The target is a Roadblock/LAMTOR2 domain-containing protein from Bdelloidea.

Target sequence: MENGSNLSPVEETILKRVLSNSTVEGVIVTNEEGQLQYTSLDNNVTFFISSKLLSFADIVRSTIRDIDPADNLLTLRLRTQHKEMMVVTPNDGMQVIAIQKMNLSSSSSLSTSAKQQNDNENNDNFS

Starting minibinder sequence: DEDDDIDEEIELLLLIILALLKAKGKNPEKFKKAVKKLFKKYRDTVRVKFLRKIDEGDTTIYILEIYFKDGGVIEFEFEVTKN

A model of the two together, with the target as the first chain:
Amino acid sequence: MENGSNLSPVEETILKRVLSNSTVEGVIVTNEEGQLQYTSLDNNVTFFISSKLLSFADIVRSTIRDIDPADNLLTLRLRTQHKEMMVVTPNDGMQVIAIQKMNLSSSSSLSTSAKQQNDNENNDNFS
Amino acid sequence: DEDDDIDEEIELLLLIILALLKAKGKNPEKFKKAVKKLFKKYRDTVRVKFLRKIDEGDTTIYILEIYFKDGGVIEFEFEVTKN
């Protein structure tokens, strides 16, 4: 049942789903407090990326709740010329940072099912 | 060394996005003054464009583009759910 010293079975399932995406170059998992649970990256890179992205995610999350206390941040994504970095909270105790290479041929590599349309009646009816 | 260069752009981006988000959600006059002070250093370095808002049932996605003076562009996207 236990696999990594830091991951529960639910967390391991989520991690396997993220890692199955072939464009993912790195994954960092922390608990809600930002303590490292898993990394596929070098320790120096892990600390550098997680400290900056998690601090940023906390600021965004706090700002969203200040605007509307009923709102919760699910994901945030930064796309640069070379890399895409994403922070996801798939459950209440887990934060996942995914780093992906920029892939011009695949626009849906990190979509999380998001559509780039502005019509709200086209959630899943959109073809 | 590529990571470190991107880091400076991301840090500037984080500062500007923070200022914009906090100004939108707090007392505009007080945060506007603080934002102007912060922006004096980076005023001509970054432009922020709000692209679109996408509603997907219980979630809303906000998409922004950030333009740097050197021609670089970063797309920032965040997804919010109602509870």

Every structure and binding effect described here is predicted by computation, not measured.

The first trial makes two edits to the binder, Leu21→Lys and Thr81→Lys. Leu21, on the first helix, rests against the target's Thr63. Thr81, on the third strand, pairs its backbone with the target's Asn72 and packs against Asn72 and Leu74. The calculation finds little to choose between the designs, so the starting one stays. In a shifted pose, Lys21 only grazes the target's Ile59 and Thr63, while Lys81 keeps the backbone bond and the Leu74 contact. Strand pairing depends on main-chain atoms, which may be why the substitution is tolerated.

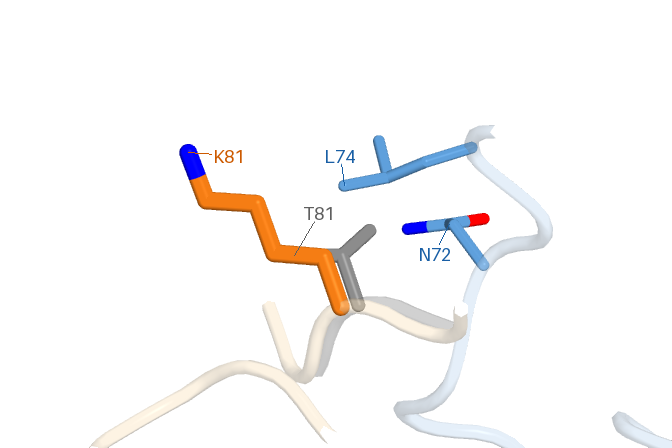
Thr81→Lys beside the target's Asn72 and Leu74, with the old side chain gray and superposed on the new pose, the new one orange and target residues blue. These views use one predicted model apiece and draw its polar contacts as dashes; the text counts only contacts that most of the models share.

The second trial is Lys82→His, at the end of the third strand, where the lysine forms salt bridges with the target's Asp68 and Asp71. The modelled interaction gets stronger, and this becomes the best design so far. His82 hydrogen-bonds to Asp71, and the binder resettles so that its Leu12, Leu13 and Leu20 meet the target's Phe56, Ile59 and Ile67, respectively. Better seating of the helix may outweigh the lost salt bridges.

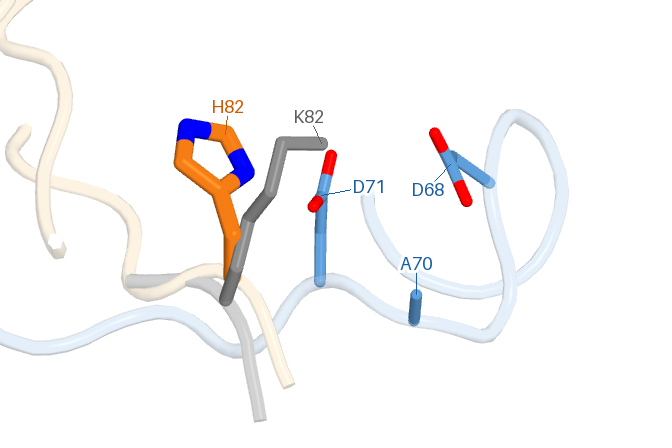
Lys82→His with the target's Asp68, Ala70 and Asp71.

With His82 in place, the third trial pairs Glu9→Ser with Ile16→Met. Both original residues lie on the binder's helix and lean on the target's Phe56. The result is inferior by the score and is dropped. Ser9 touches the target's Leu78, Met16 finds no lasting partner, and the binder's Leu12 and Leu20 lose their packing as the pose moves. Uncovering the aromatic ring is a plausible cost, though either edit could be responsible.

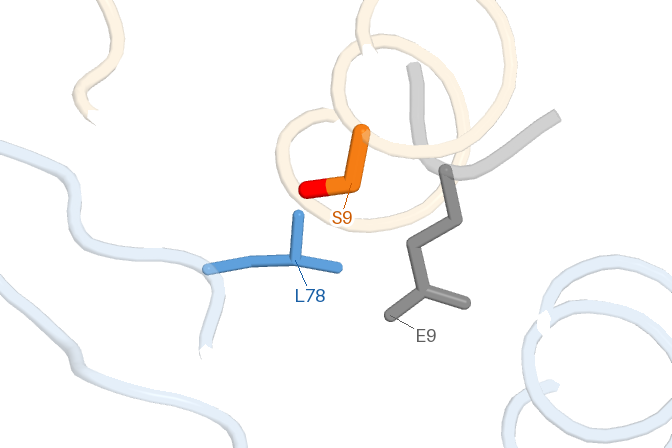
Glu9→Ser near the target's Leu78, with the old binder superposed on the new pose.

The fourth trial combines Phe76→Gly and Phe78→Leu on the third strand. Phe76 lies against the target's Phe56, Leu76 and Leu78, and Phe78 against its Ile64, Leu73 and Leu76. This pair is predicted to weaken binding and is not kept. The variant cannot be placed on the target with confidence, so its contacts are uncertain. Glycine removes a large hydrophobic side chain and is a poor strand former, which makes it the likelier culprit.

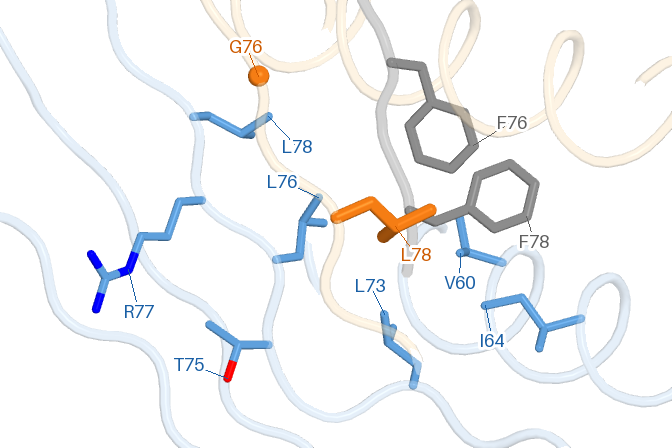
Phe76→Gly and Phe78→Leu with target residues including Ile64, Leu73, Leu76 and Leu78.

The fifth trial stays on that strand with Ile74→Val and Val80→Leu. Ile74 contacts the target's Thr80, and Val80 its Ile64 and Asp71. The calculation disfavors the variant, and it is set aside. Val74 still reaches Thr80 and Leu80 adds the target's Leu73, but the pose changes, pulling the binder's Leu12 and Leu13 off their partners and breaking a salt bridge from its Lys24 to the target's Asp68. The local gain seems to be paid for elsewhere.

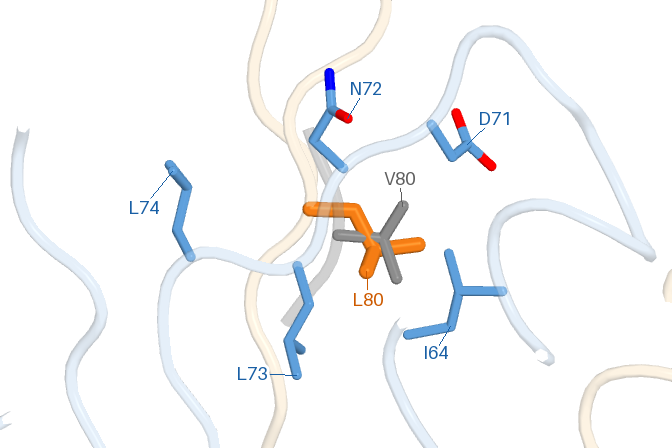
Val80→Leu among the target's Ile64, Asp71, Asn72, Leu73 and Leu74.

In the sixth trial the only edit is Leu12→Glu, at a helix position that packs against the target's Phe56. The modelled interaction gets weaker, so the leucine stays. Glu12 makes no persistent contact, and the helix moves, bringing its Ile17 onto Phe56 but losing contacts with the target's Ile59, Thr63 and Ile67. A carboxylate is costly to take out of water and probably suits this nonpolar surface poorly.

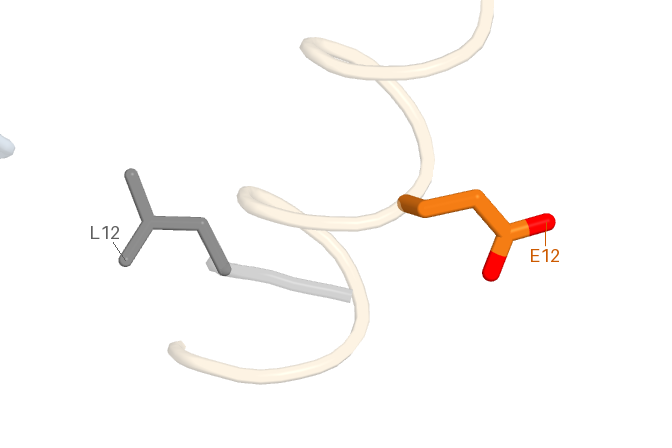
Leu12→Glu, with the old binder superposed on the new pose and no target residue near enough to draw.

The seventh trial returns to Leu21→Lys, now with Leu51→Asp. Leu21 at this stage touches the target's Ile67, while Leu51, on the first strand, has no regular target contact. This design is superior by the score, and both edits are carried forward. Lys21 lies against the target's Thr63, and Asp51 remains out of contact. The pose adjusts so that the binder's Ile6 reaches the target's Phe48 and Ile49, and its Glu9 the target's Leu78, although some packing further along the helix is lost. Since Lys21 brought no net gain alongside Lys81, the benefit may depend on Asp51 or the His82 background.

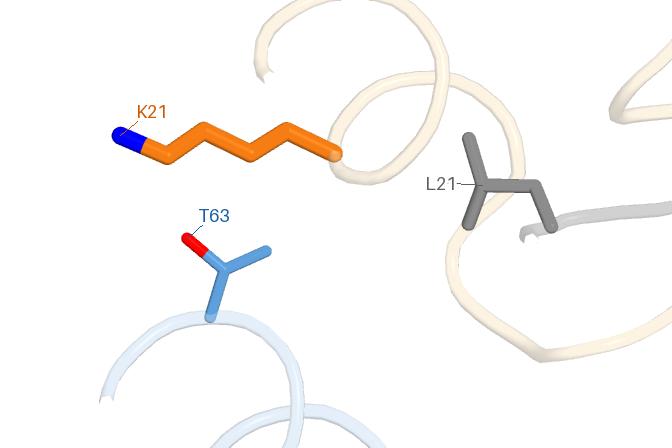
Leu21→Lys beside the target's Thr63, with the old binder superposed on the new pose.

The eighth trial brings Ile10→Leu and Lys24→Tyr. Ile10, on the helix, packs against the target's Lys52 and Phe56, and Lys24, in the following loop, just brushes its Ile67. Predicted binding weakens sharply, and both edits are rejected. No reliable pose emerges. Leucine branches differently from isoleucine and may fit badly beside Phe56, but the tyrosine could also be disturbing the loop.

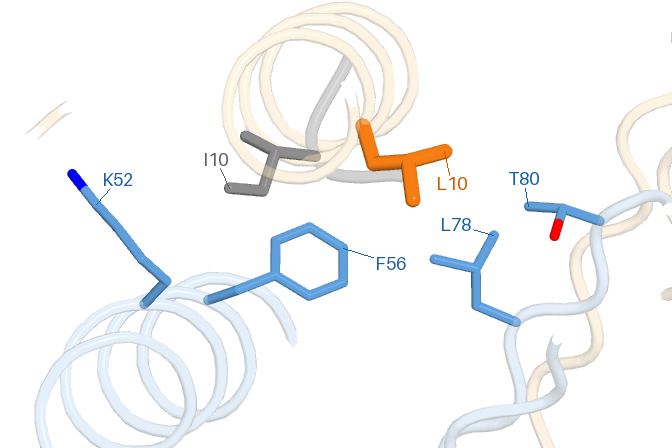
Ile10→Leu with the target's Lys52, Phe56, Leu78 and Thr80.

The ninth trial combines Leu14→Thr on the helix with Gly25→Trp in the loop. The original residues make only glancing contact, Leu14 with the target's Phe56 and Gly25 with its Ile67. The calculation favors the pair, which joins the best design so far. Thr14 stays clear of the target, while Trp25 settles against its Thr63. The pose shifts, at the cost of some packing on the target's Val60 and Ile64. A broad indole ring can cover surface that glycine cannot reach, a reasonable explanation, although the threonine may contribute.

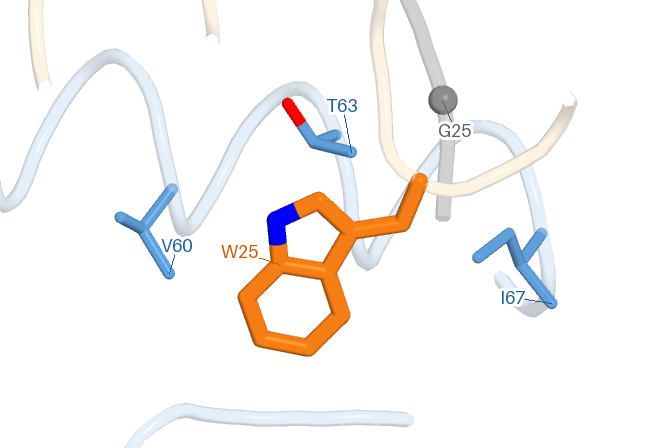
Gly25→Trp near the target's Val60, Thr63 and Ile67, with the old binder superposed on the new pose.

The tenth trial tests Phe50→Asn and Glu77→Ala. Phe50, on the first strand, has no stable target contact, whereas Glu77, on the third, holds the target's Arg77 through both backbone hydrogen bonding and a salt bridge. The variant is inferior by the score and goes no further. Ala77 preserves the backbone pairing but cannot offset the arginine's charge. That loss is the visible explanation, though Asn50, also away from the target, could be affecting the binder's own fold.

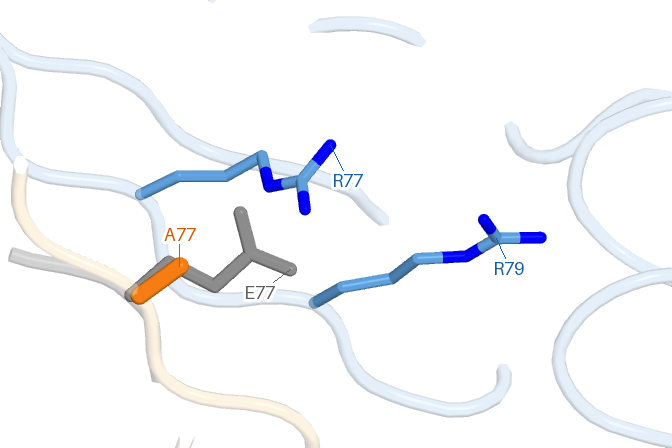
Glu77→Ala opposite the target's Arg77 and Arg79.

The eleventh trial makes Leu12→Val and Lys49→Ile. Leu12 now only skims the target's Leu78 and Thr80, and Lys49, on the first strand, lightly touches Asn118 in the target's polar tail. The modelled interaction gets much weaker, and neither edit is retained. Neither new side chain holds a target contact. Valine is a poorer helix former than leucine, but the contacts themselves do not explain so large a drop.

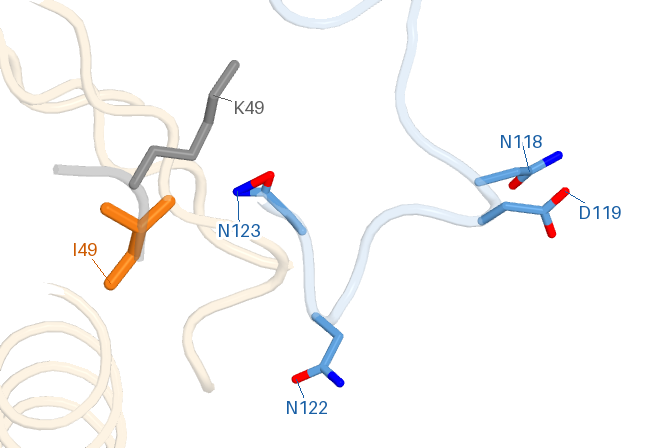
Lys49→Ile with the target's Asn118, Asp119, Asn122 and Asn123.

In the twelfth trial, Phe78→Leu is paired with Arg47→Lys. Phe78 currently packs against the target's Phe56, Val60 and Leu76, while Arg47, on the first strand, sits away from the interface. These edits are predicted to strengthen binding and are both adopted. Lys47 also lacks a target partner. Leu78 keeps the Val60 and Leu76 contacts, and in the adjusted pose the binder's Ile6, Ile10 and Ile74 pick up the target's Met85, Phe56 and Thr80, respectively. The smaller side chain may let the surfaces fit together better. Its acceptance here also points to Gly76 as the problem in the fourth trial.

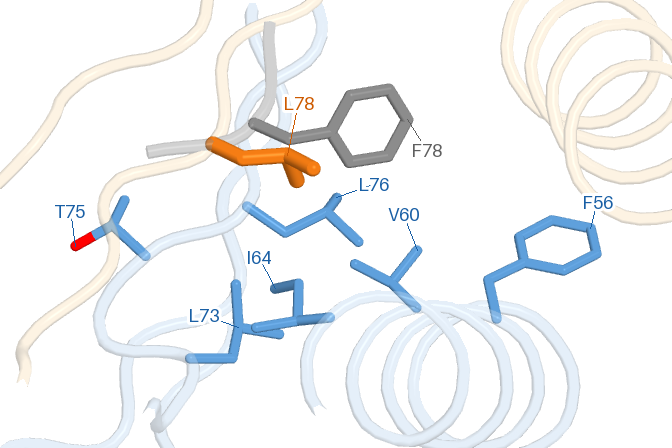
Phe78→Leu among target residues including Phe56, Val60, Ile64 and Leu76.

The thirteenth trial introduces Asp5→Leu and Glu79→Asp. Asp5, in the opening loop, grazes the target's Lys83. Glu79, on the third strand, pairs its backbone with the target's Leu74 and Thr75, packs against both and makes a further hydrogen bond to Thr75. The score is essentially level, so the best design so far stands. The shorter Asp79 keeps the backbone pairing and Thr75 packing but loses the rest, and Leu5 makes only faint contacts, including with the target's Val45 and Ile49. Small gains and losses may cancel.

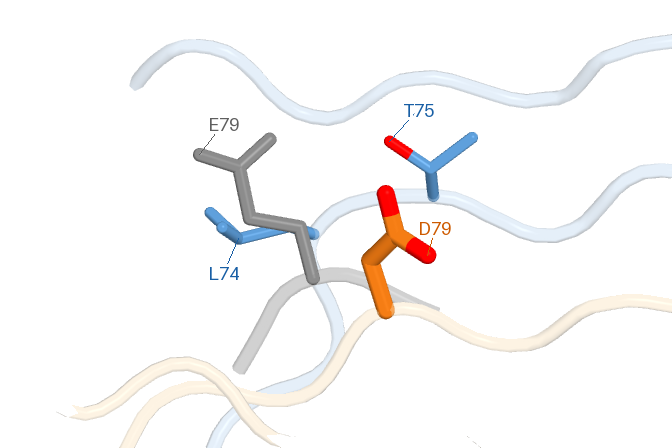
Glu79→Asp alongside the target's Leu74 and Thr75.

The fourteenth trial makes Leu20→Met and Lys49→Glu. Leu20, late in the helix, barely reaches the target's Val60 and Thr63, and Lys49 now has no consistent partner. The pair is favored by the calculation and carried forward. Met20 packs against both residues, probably helped by its longer, flexible side chain, and the binder's Lys26 gains a salt bridge to the target's Asp71. Glu49 makes no steady contact, though an indirect effect of the charge reversal cannot be excluded.

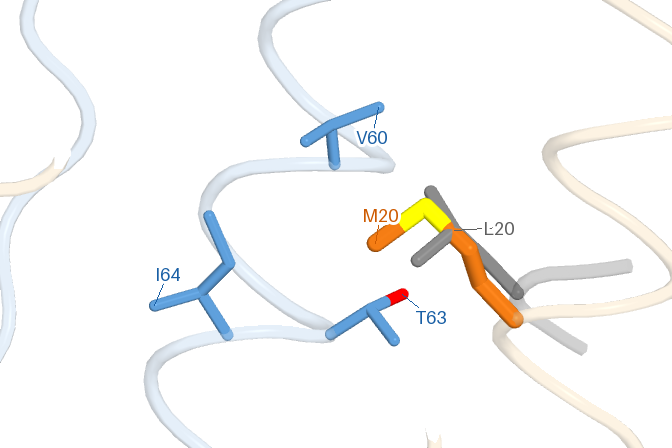
Leu20→Met beside the target's Val60, Thr63 and Ile64.

The fifteenth trial tries Leu12→Ile and Asn83→Arg. Leu12 now rests on the target's Leu78, and Asn83, the binder's terminal residue, makes a backbone hydrogen bond with its Ala70. Predicted binding hardly changes, and the edits are not taken up. Both contacts survive, presumably because isoleucine offers similar nonpolar bulk and the backbone bond needs no particular side chain.

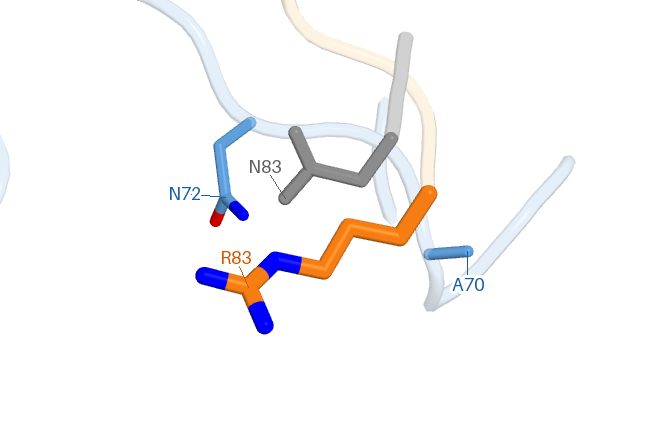
Asn83→Arg near the target's Ala70 and Asn72.

The sixteenth trial is Asp3→Tyr, in the opening loop, where the aspartate has no settled target contact. The calculation shows no clear preference, so Asp3 stays. Tyr3 does pack against the target's Val45 and Ile49, and the binder's Ile6 gains the target's Phe48. Perhaps ordering a flexible end costs about as much as these contacts return.

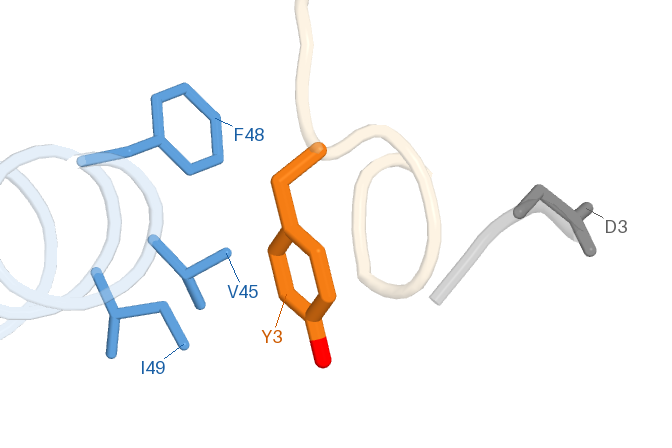
Asp3→Tyr by the target's Val45, Phe48 and Ile49, with the old binder superposed on the new pose.

The best design overall comes from the fourteenth trial and carries Leu14→Thr, Leu20→Met, Leu21→Lys, Gly25→Trp, Arg47→Lys, Lys49→Glu, Leu51→Asp, Phe78→Leu and Lys82→His. It is far superior to the starting design by the score, and its interface is predicted with confidence.

Final sequence: DEDDDIDEEIELLTLIILAMKKAKWKNPEKFKKAVKKLFKKYRDTVKVEFDRKIDEGDTTIYILEIYFKDGGVIEFELEVTHN

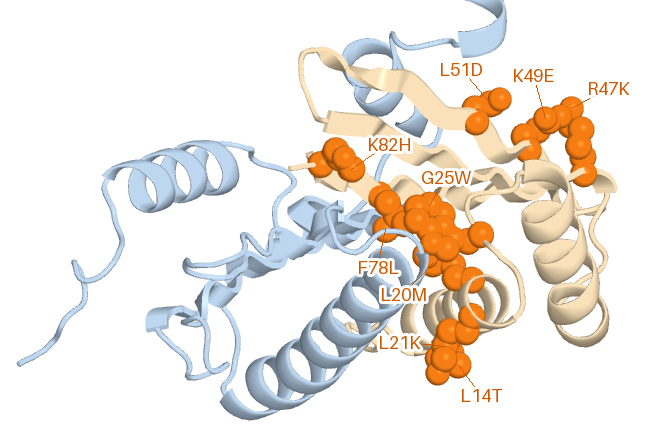
The whole final complex, with the target pale blue, the binder pale orange and side chains that differ from the start as orange spheres.

For this target, the predictions favor a binder that pairs a strand with the target's exposed strand edge and covers the hydrophobic surface beside it. Binder residues 75, 77, 79, 81 and 83 supply backbone hydrogen bonds along the target from Arg79 to Ala70. Their side chains have some latitude, although an acid at 77, facing the target's Arg77, appears worth keeping. The alternating positions need nonpolar groups: Phe76 against the target's Leu76 and Leu78, leucine at 78 against its Val60 and Leu76, and valine at 80 against its Ile64. At 82, histidine facing the target's Asp71 is preferred to lysine, the only gain traceable to a single edit.

On the binder's helix, the modelled interface uses Ile10, Leu13 and Ile17 to cover the target's Phe56, and leucine or isoleucine at 12 to meet its Leu78. Binder Ile6 and Glu9 close one end around the target's Lys83 and Met85. At the other, Met20 and Trp25 cover the target's helix from Val60 to Ile67, with Lys26 reaching its Asp71.

The calculations argue against an acid at binder position 12. Less certainly, because they come paired with other edits, they also discourage valine at 12, glycine at 76, serine at 9 and leucine at 10 or 80. Extra contacts from the binder's opening loop bring no clear predicted benefit, so a new contact is best judged by how the whole helix and strand sit afterwards.